# Mutating a nanobody against the S1 motif domain of bS1c

The target was the S1 motif domain of small ribosomal subunit protein bS1c from Porphyra purpurea.

Target sequence: GNIIEGVINQITPYGLFIKAGNLKGLVHISEINVKQVERIPSQFKIGDTIKAVIIHVDKKQGRLSLSMK

Starting nanobody, numbered sequentially along the chain: QVQLQESGGGLVQPGSSLRLSCAASGFTSDSQMMHWVRQAPGKGPEWVSSISGDSSTINYATSVKGRFSISRDNPSKTLYLQMNSLRPEDSAVYYCARPEWDDESDSGEVKDYRGQGTQVTVSS

Predicted structure:
Amino acid sequence: GNIIEGVINQITPYGLFIKAGNLKGLVHISEINVKQVERIPSQFKIGDTIKAVIIHVDKKQGRLSLSMK
Amino acid sequence: QVQLQESGGGLVQPGSSLRLSCAASGFTSDSQMMHWVRQAPGKGPEWVSSISGDSSTINYATSVKGRFSISRDNPSKTLYLQMNSLRPEDSAVYYCARPEWDDESDSGEVKDYRGQGTQVTVSS
Repeated sequence: GNIIEGVINQITPYGLFIKAGNLKGLVHISEINVKQVERIPSQFKIGDTIKAVIIHVDKKQGRLSLSMK
Repeated sequence: QVQLQESGGGLVQPGSSLRLSCAASGFTSDSQMMHWVRQAPGKGPEWVSSISGDSSTINYATSVKGRFSISRDNPSKTLYLQMNSLRPEDSAVYYCARPEWDDESDSGEVKDYRGQGTQVTVSS
């Protein structure tokens, strides 16, 4: 569980695709607080900085699975 | 060339079951998370369920939890959605999806691979 700060690169029905420097990750929609999910169009915008916890690292692809819970 | 083909939709009565399939080709990796998304006429896409590459992580939208079951078979590159106790509000075109980061883009764009969808209609 390390905390990382990243920038929203894309907002999709599956969640938030995040970049932190050279690292690429996904905050899956199930890992976003229910109240925040209901307000995604008004609460999250491309380019916003968010904090998330690293829950899994895919070493083969260099990808992060992230959580905002 | 990544291709996804959904099938198994149909017209059924409330309370019925359907099993959707998504055949994938052109992938080289079984490690990516796959998703089911549905879209009713005049509405935006709604996430339904996701499953990790090894099936160890499975998530469902609140509206379908307890009624739908996602699974995958990596040797055949097929994703499934078992839908039980169908309701009229489940009526939609169902898509399987496999979004991926585009490694060729300096901006790190995400490619959202989806099939053509399969229509599910639940009508009394």

Every structure and outcome here was predicted by computer, and nothing was measured in a laboratory.

## Step 1: Ser107 to Glu

Ser107, in the binder's CDR3 loop, only grazed target Asn9 and Lys19. Its mutation to Glu was predicted to be neutral. Glu107 formed a backbone hydrogen bond with target Lys19, which apparently added little. The starting design remained the template, the design on which the next mutation was made.

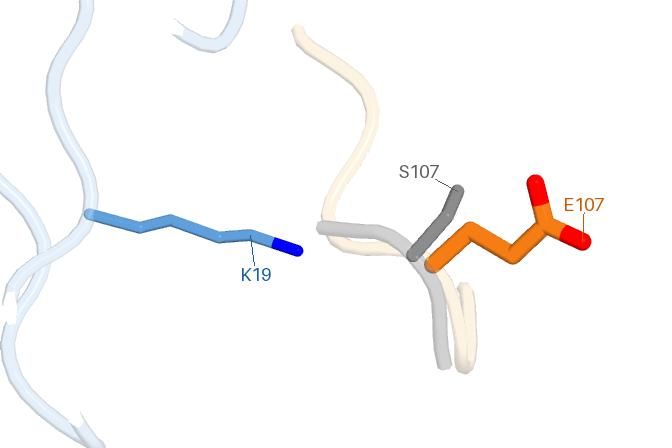
Binder Ser107 to Glu beside target Lys19, with the old side chain gray, the new one orange and the target blue. Throughout, dashed lines are the polar contacts of just the one model drawn; the text follows the consensus of the predictions, so the two can differ.

## Step 2: Trp101 to Phe

Binder Trp101, in CDR3, lay against target Asn9, Phe17, Ile18, Lys19, Lys24 and Arg63. Phe brought a large predicted gain and entered the template.

The smaller ring kept target Phe17, Lys24 and Arg63 as partners. Binder Gln32 gained a hydrogen bond to target Arg63, while target Lys24 traded a salt bridge with binder Asp103 for a backbone hydrogen bond with binder Asp102. A single ring probably fitted better between the target's aromatic ring and its long basic side chains.

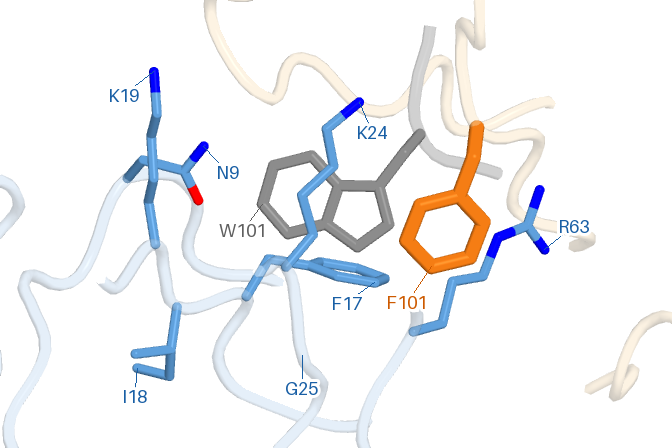
Binder Trp101 to Phe among target Phe17, Lys24 and Arg63.

## Step 3: Val110 to Ala

In CDR3, binder Val110 touched target Phe17 and made a backbone hydrogen bond to target Gln10. Shortening it to Ala was predicted to weaken binding, so Val stayed. Ala110 still reached Phe17 but lost the hydrogen bond. Its lone methyl group likely covered the aromatic surface less well, a cost that new contacts elsewhere did not offset.

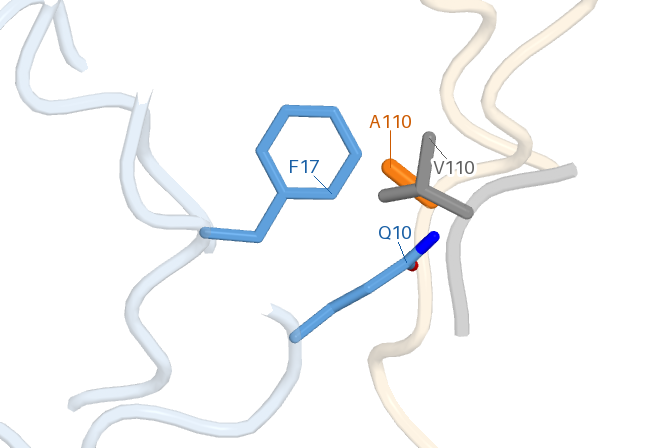
Binder Val110 to Ala with target Gln10 and Phe17.

## Step 4: Pro99 to Asn

Binder Pro99, early in CDR3, rested on target Tyr14 and Phe17. Asn left predicted binding about the same and was not adopted. It kept only the Phe17 contact, while binder Ser31 and Pro45 gained hydrogen bonds to target Gln61 and Arg39, respectively. The loss and gains may have cancelled.

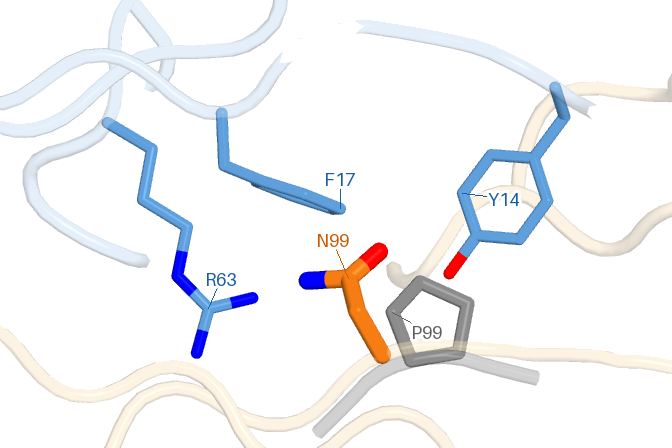
Binder Pro99 to Asn near target Tyr14, Phe17 and Arg63.

## Step 5: His35 to Leu

His35, in the binder's CDR1, sat against target Tyr14. Leu was computed to be highly unfavorable and was discarded. It still touched Tyr14, but other contacts disappeared, including binder Gln32 with target Arg63 and binder Asn59 with target His28. The local contact does not explain the result; perhaps the flat, polar histidine helped position the neighboring loops.

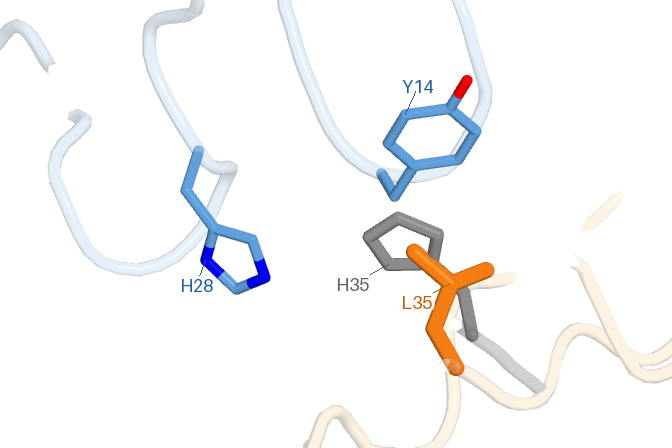
Binder His35 to Leu with target Tyr14 and His28.

## Step 6: Asp112 to Tyr

Binder Asp112, late in CDR3, leaned on target Tyr14 and hydrogen-bonded to it. The mutation caused a large predicted loss, and the template kept Asp. The complex could not be modelled reliably, leaving the new contacts unknown. Replacing a short carboxylate with a bulky ring plausibly broke the bond and crowded the site.

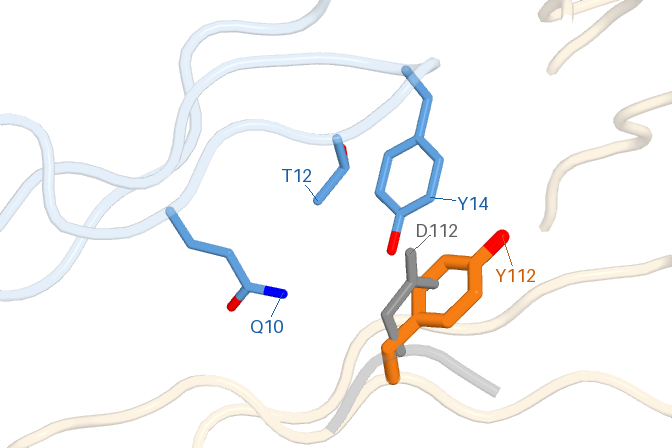
Binder Asp112 to Tyr near target Gln10, Thr12 and Tyr14.

## Step 7: Ser50 to Asn

In CDR2, binder Ser50 touched target His28 and shared a hydrogen bond with it. Asn was predicted to be strongly deleterious and was dropped. Again, no trustworthy arrangement of the two proteins emerged. Asn can also form hydrogen bonds, so the difficulty may have been its greater size or different geometry.

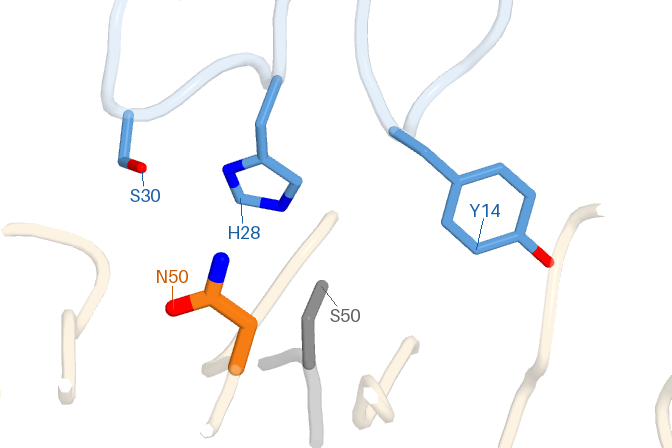
Binder Ser50 to Asn with target Tyr14, His28 and Ser30.

## Step 8: Met33 to Tyr

Binder Met33, in CDR1, also pressed against target His28. Predicted binding fell sharply with Tyr, and Met was retained. Tyr33 found no consistent partner, and binder Gln32 lost its hydrogen bond to target Arg63. A flexible methionine could probably conform to the histidine where a rigid ring could not.

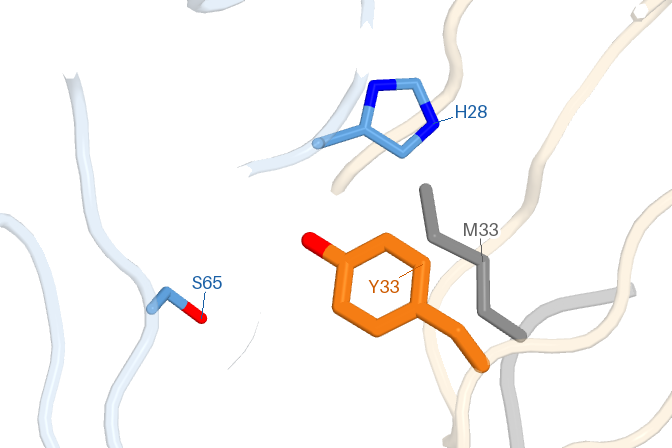
Binder Met33 to Tyr with target His28 and Ser65.

## Step 9: Pro99 to Gly

This mutation removed the ring of binder Pro99, which contacted target Tyr14 and Phe17. It was predicted to strengthen binding, and Gly99 joined Phe101 in the template.

Gly99 made a backbone hydrogen bond to target Tyr14. Binder Ser31 and Gln32 bonded to target Gln61, and binder Asp103 regained its salt bridge with target Lys24, although CDR3 lost backbone bonds to target Lys19 and Lys24. Since Asn had been neutral here, removing proline seemed insufficient by itself. Glycine's small size and flexibility may have let the backbone approach Tyr14.

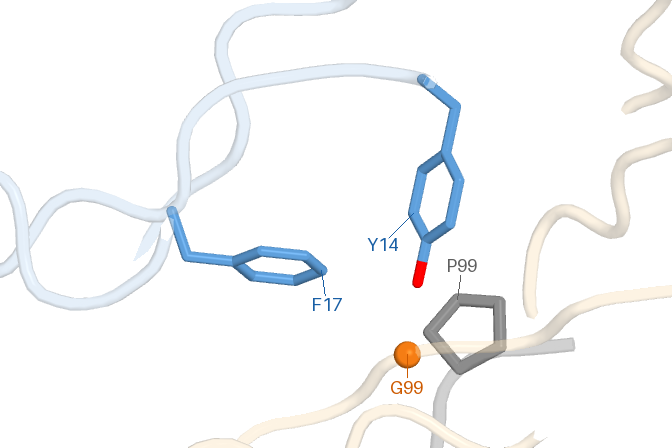
Binder Pro99 to Gly beside target Tyr14 and Phe17.

## Step 10: Glu100 to Asp

Binder Glu100, in CDR3, had only marginal contact with target Phe17 and Arg63. Asp was computed to be favorable and was carried forward.

Asp100 settled against target Arg63 and formed a salt bridge. Binder Phe101 also reached target Ile18, and framework Gly44 gained a backbone hydrogen bond to target Arg39. The charge was unchanged, so the shorter side chain probably placed it better.

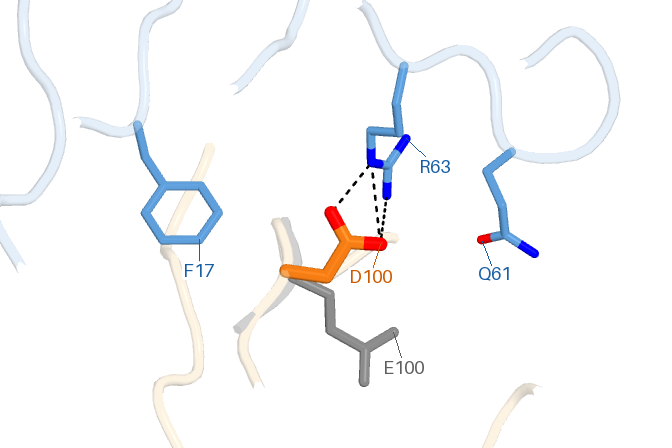
Binder Glu100 to Asp with target Phe17, Gln61 and Arg63.

## Step 11: Phe101 to Met

Binder Phe101 now nestled among target Asn9, Phe17, Ile18, Lys24, Gly25 and Arg63, with a backbone hydrogen bond to the last. Met gave a predicted loss and was not kept. It preserved that bond but missed Asn9 and Ile18, and binder Asp103 lost a salt bridge with target Arg63. A slim hydrophobic chain apparently filled the site less well than a phenyl ring.

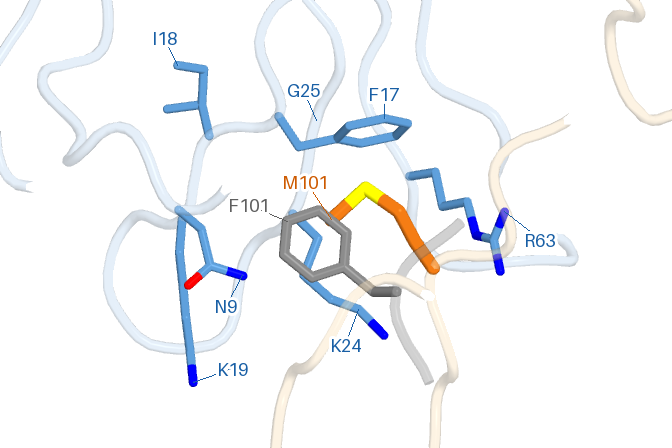
Binder Phe101 to Met among target Asn9, Phe17, Ile18, Lys24 and Arg63.

## Step 12: Phe101 to Lys

Lys next replaced the same binder ring, whose neighbors included target Phe17, Lys24 and Arg63. This was predicted to weaken binding greatly, so Phe remained. Lys101 lost the ring's contacts and brought a positive charge close to target Lys24. Repulsion on top of lost packing likely explains why it fared worse than Met.

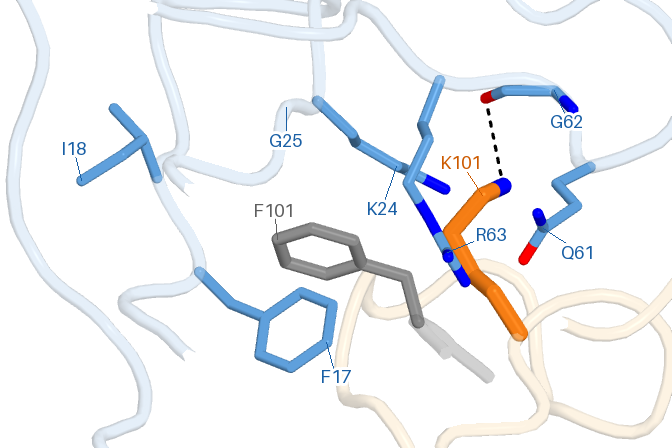
Binder Phe101 to Lys near target Phe17, Lys24 and Arg63.

## Step 13: Ala97 to Asn

At the base of CDR3, binder Ala97 touched target Tyr14. Asn was predicted to be neutral, and the template was unchanged. Asn97 maintained the contact, while binder Ser29 and Gln32 gained hydrogen bonds to target Gln61. The position seemed to tolerate a larger polar residue, but the extra bonds brought no evident benefit.

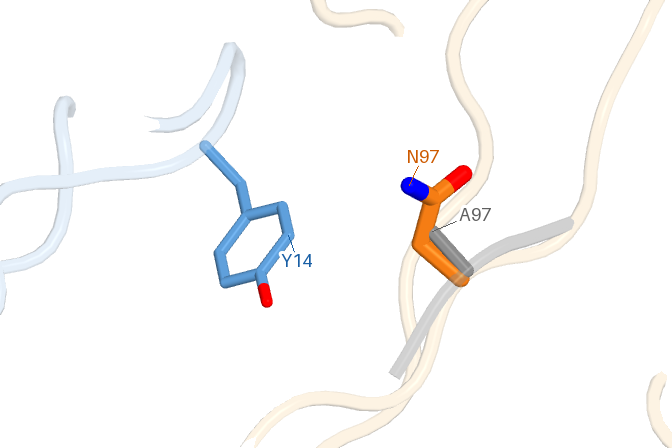
Binder Ala97 to Asn beside target Tyr14.

## Step 14: Met33 to Tyr

Binder Met33, still against target His28, was mutated again, now in a template containing Gly99 and Asp100. Tyr was once more computed to be highly unfavorable and was set aside. It merely brushed target Ser65, and binder Phe101 lost contact with target Asn9 and Ile18. The same outcome in both templates suggested a poor local fit beside His28.

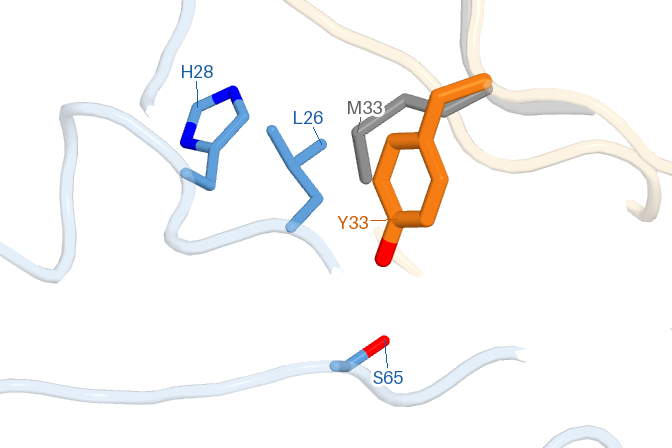
Binder Met33 to Tyr with target Leu26, His28 and Ser65.

## Step 15: Val110 to Ser

In this template, binder Val110 lay against target Gln10 and Phe17. A large predicted loss followed its mutation to Ser, so Val stayed.

Ser110 still touched Phe17 and hydrogen-bonded to target Asn9 and Gln10. However, binder Gly108 lost its backbone bond to Asn9, and binder Met33 and Phe101 parted from target His28 and Ile18, respectively. Together with the Ala result, this suggested that valine's nonpolar bulk mattered more than added hydrogen bonds.

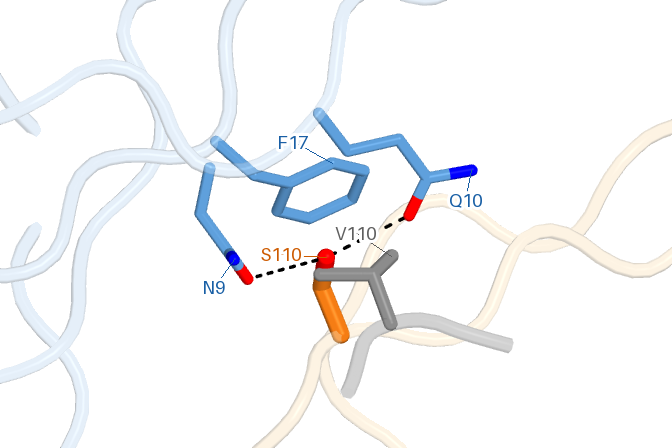
Binder Val110 to Ser with target Asn9, Gln10 and Phe17.

## Step 16: Asp100 to Ser

Binder Asp100 held target Arg63 through close contact and a salt bridge. Ser was predicted to be deleterious and was not adopted. It lost both interactions and only skimmed target Phe17. Considered alongside Glu, this implied that the position benefited from short reach and negative charge together.

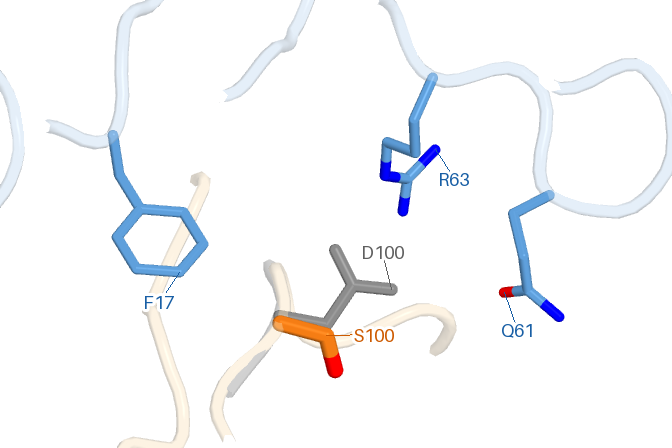
Binder Asp100 to Ser near target Phe17, Gln61 and Arg63.

## The final design and what the target wants

The best design combined Trp101 to Phe, Pro99 to Gly and Glu100 to Asp. It had a confidently modelled interface and was predicted to bind far better than the start.

Final sequence: QVQLQESGGGLVQPGSSLRLSCAASGFTSDSQMMHWVRQAPGKGPEWVSSISGDSSTINYATSVKGRFSISRDNPSKTLYLQMNSLRPEDSAVYYCARGDFDDESDSGEVKDYRGQGTQVTVSS

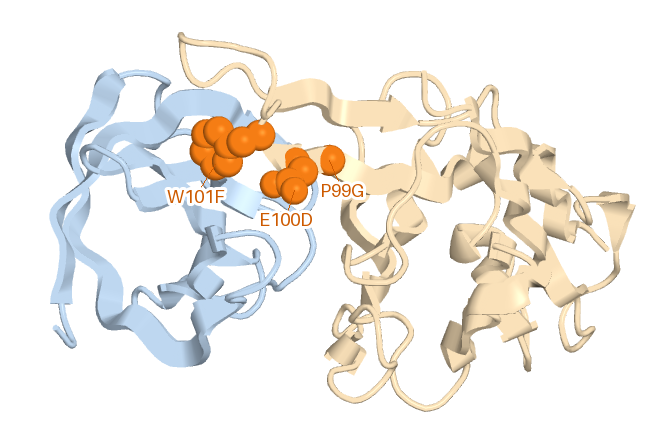
The whole final complex, with the target pale blue, the binder pale orange and the side chains that differ from the start as orange spheres.

Around target Phe17, Lys24 and Arg63, the predictions favored a phenyl ring at binder position 101 over Trp, Met and especially positively charged Lys. They also favored a short acid at 100 to pair with Arg63, and nonpolar Val at 110 over smaller or polar residues.

At target Tyr14, they favored binder Gly99 for a close backbone approach, along with His35 and a hydrogen-bonding Asp112. Leu at 35 and Tyr at 112 were strongly disfavored, whereas position 97 accepted Ala or Asn.

At target His28, the predictions favored the binder's flexible Met33 and small Ser50 over the bulkier replacements tried. Framework Trp47 spanned target Tyr14, His28 and Glu38 in the final model, but it was never mutated, so its importance remained untested.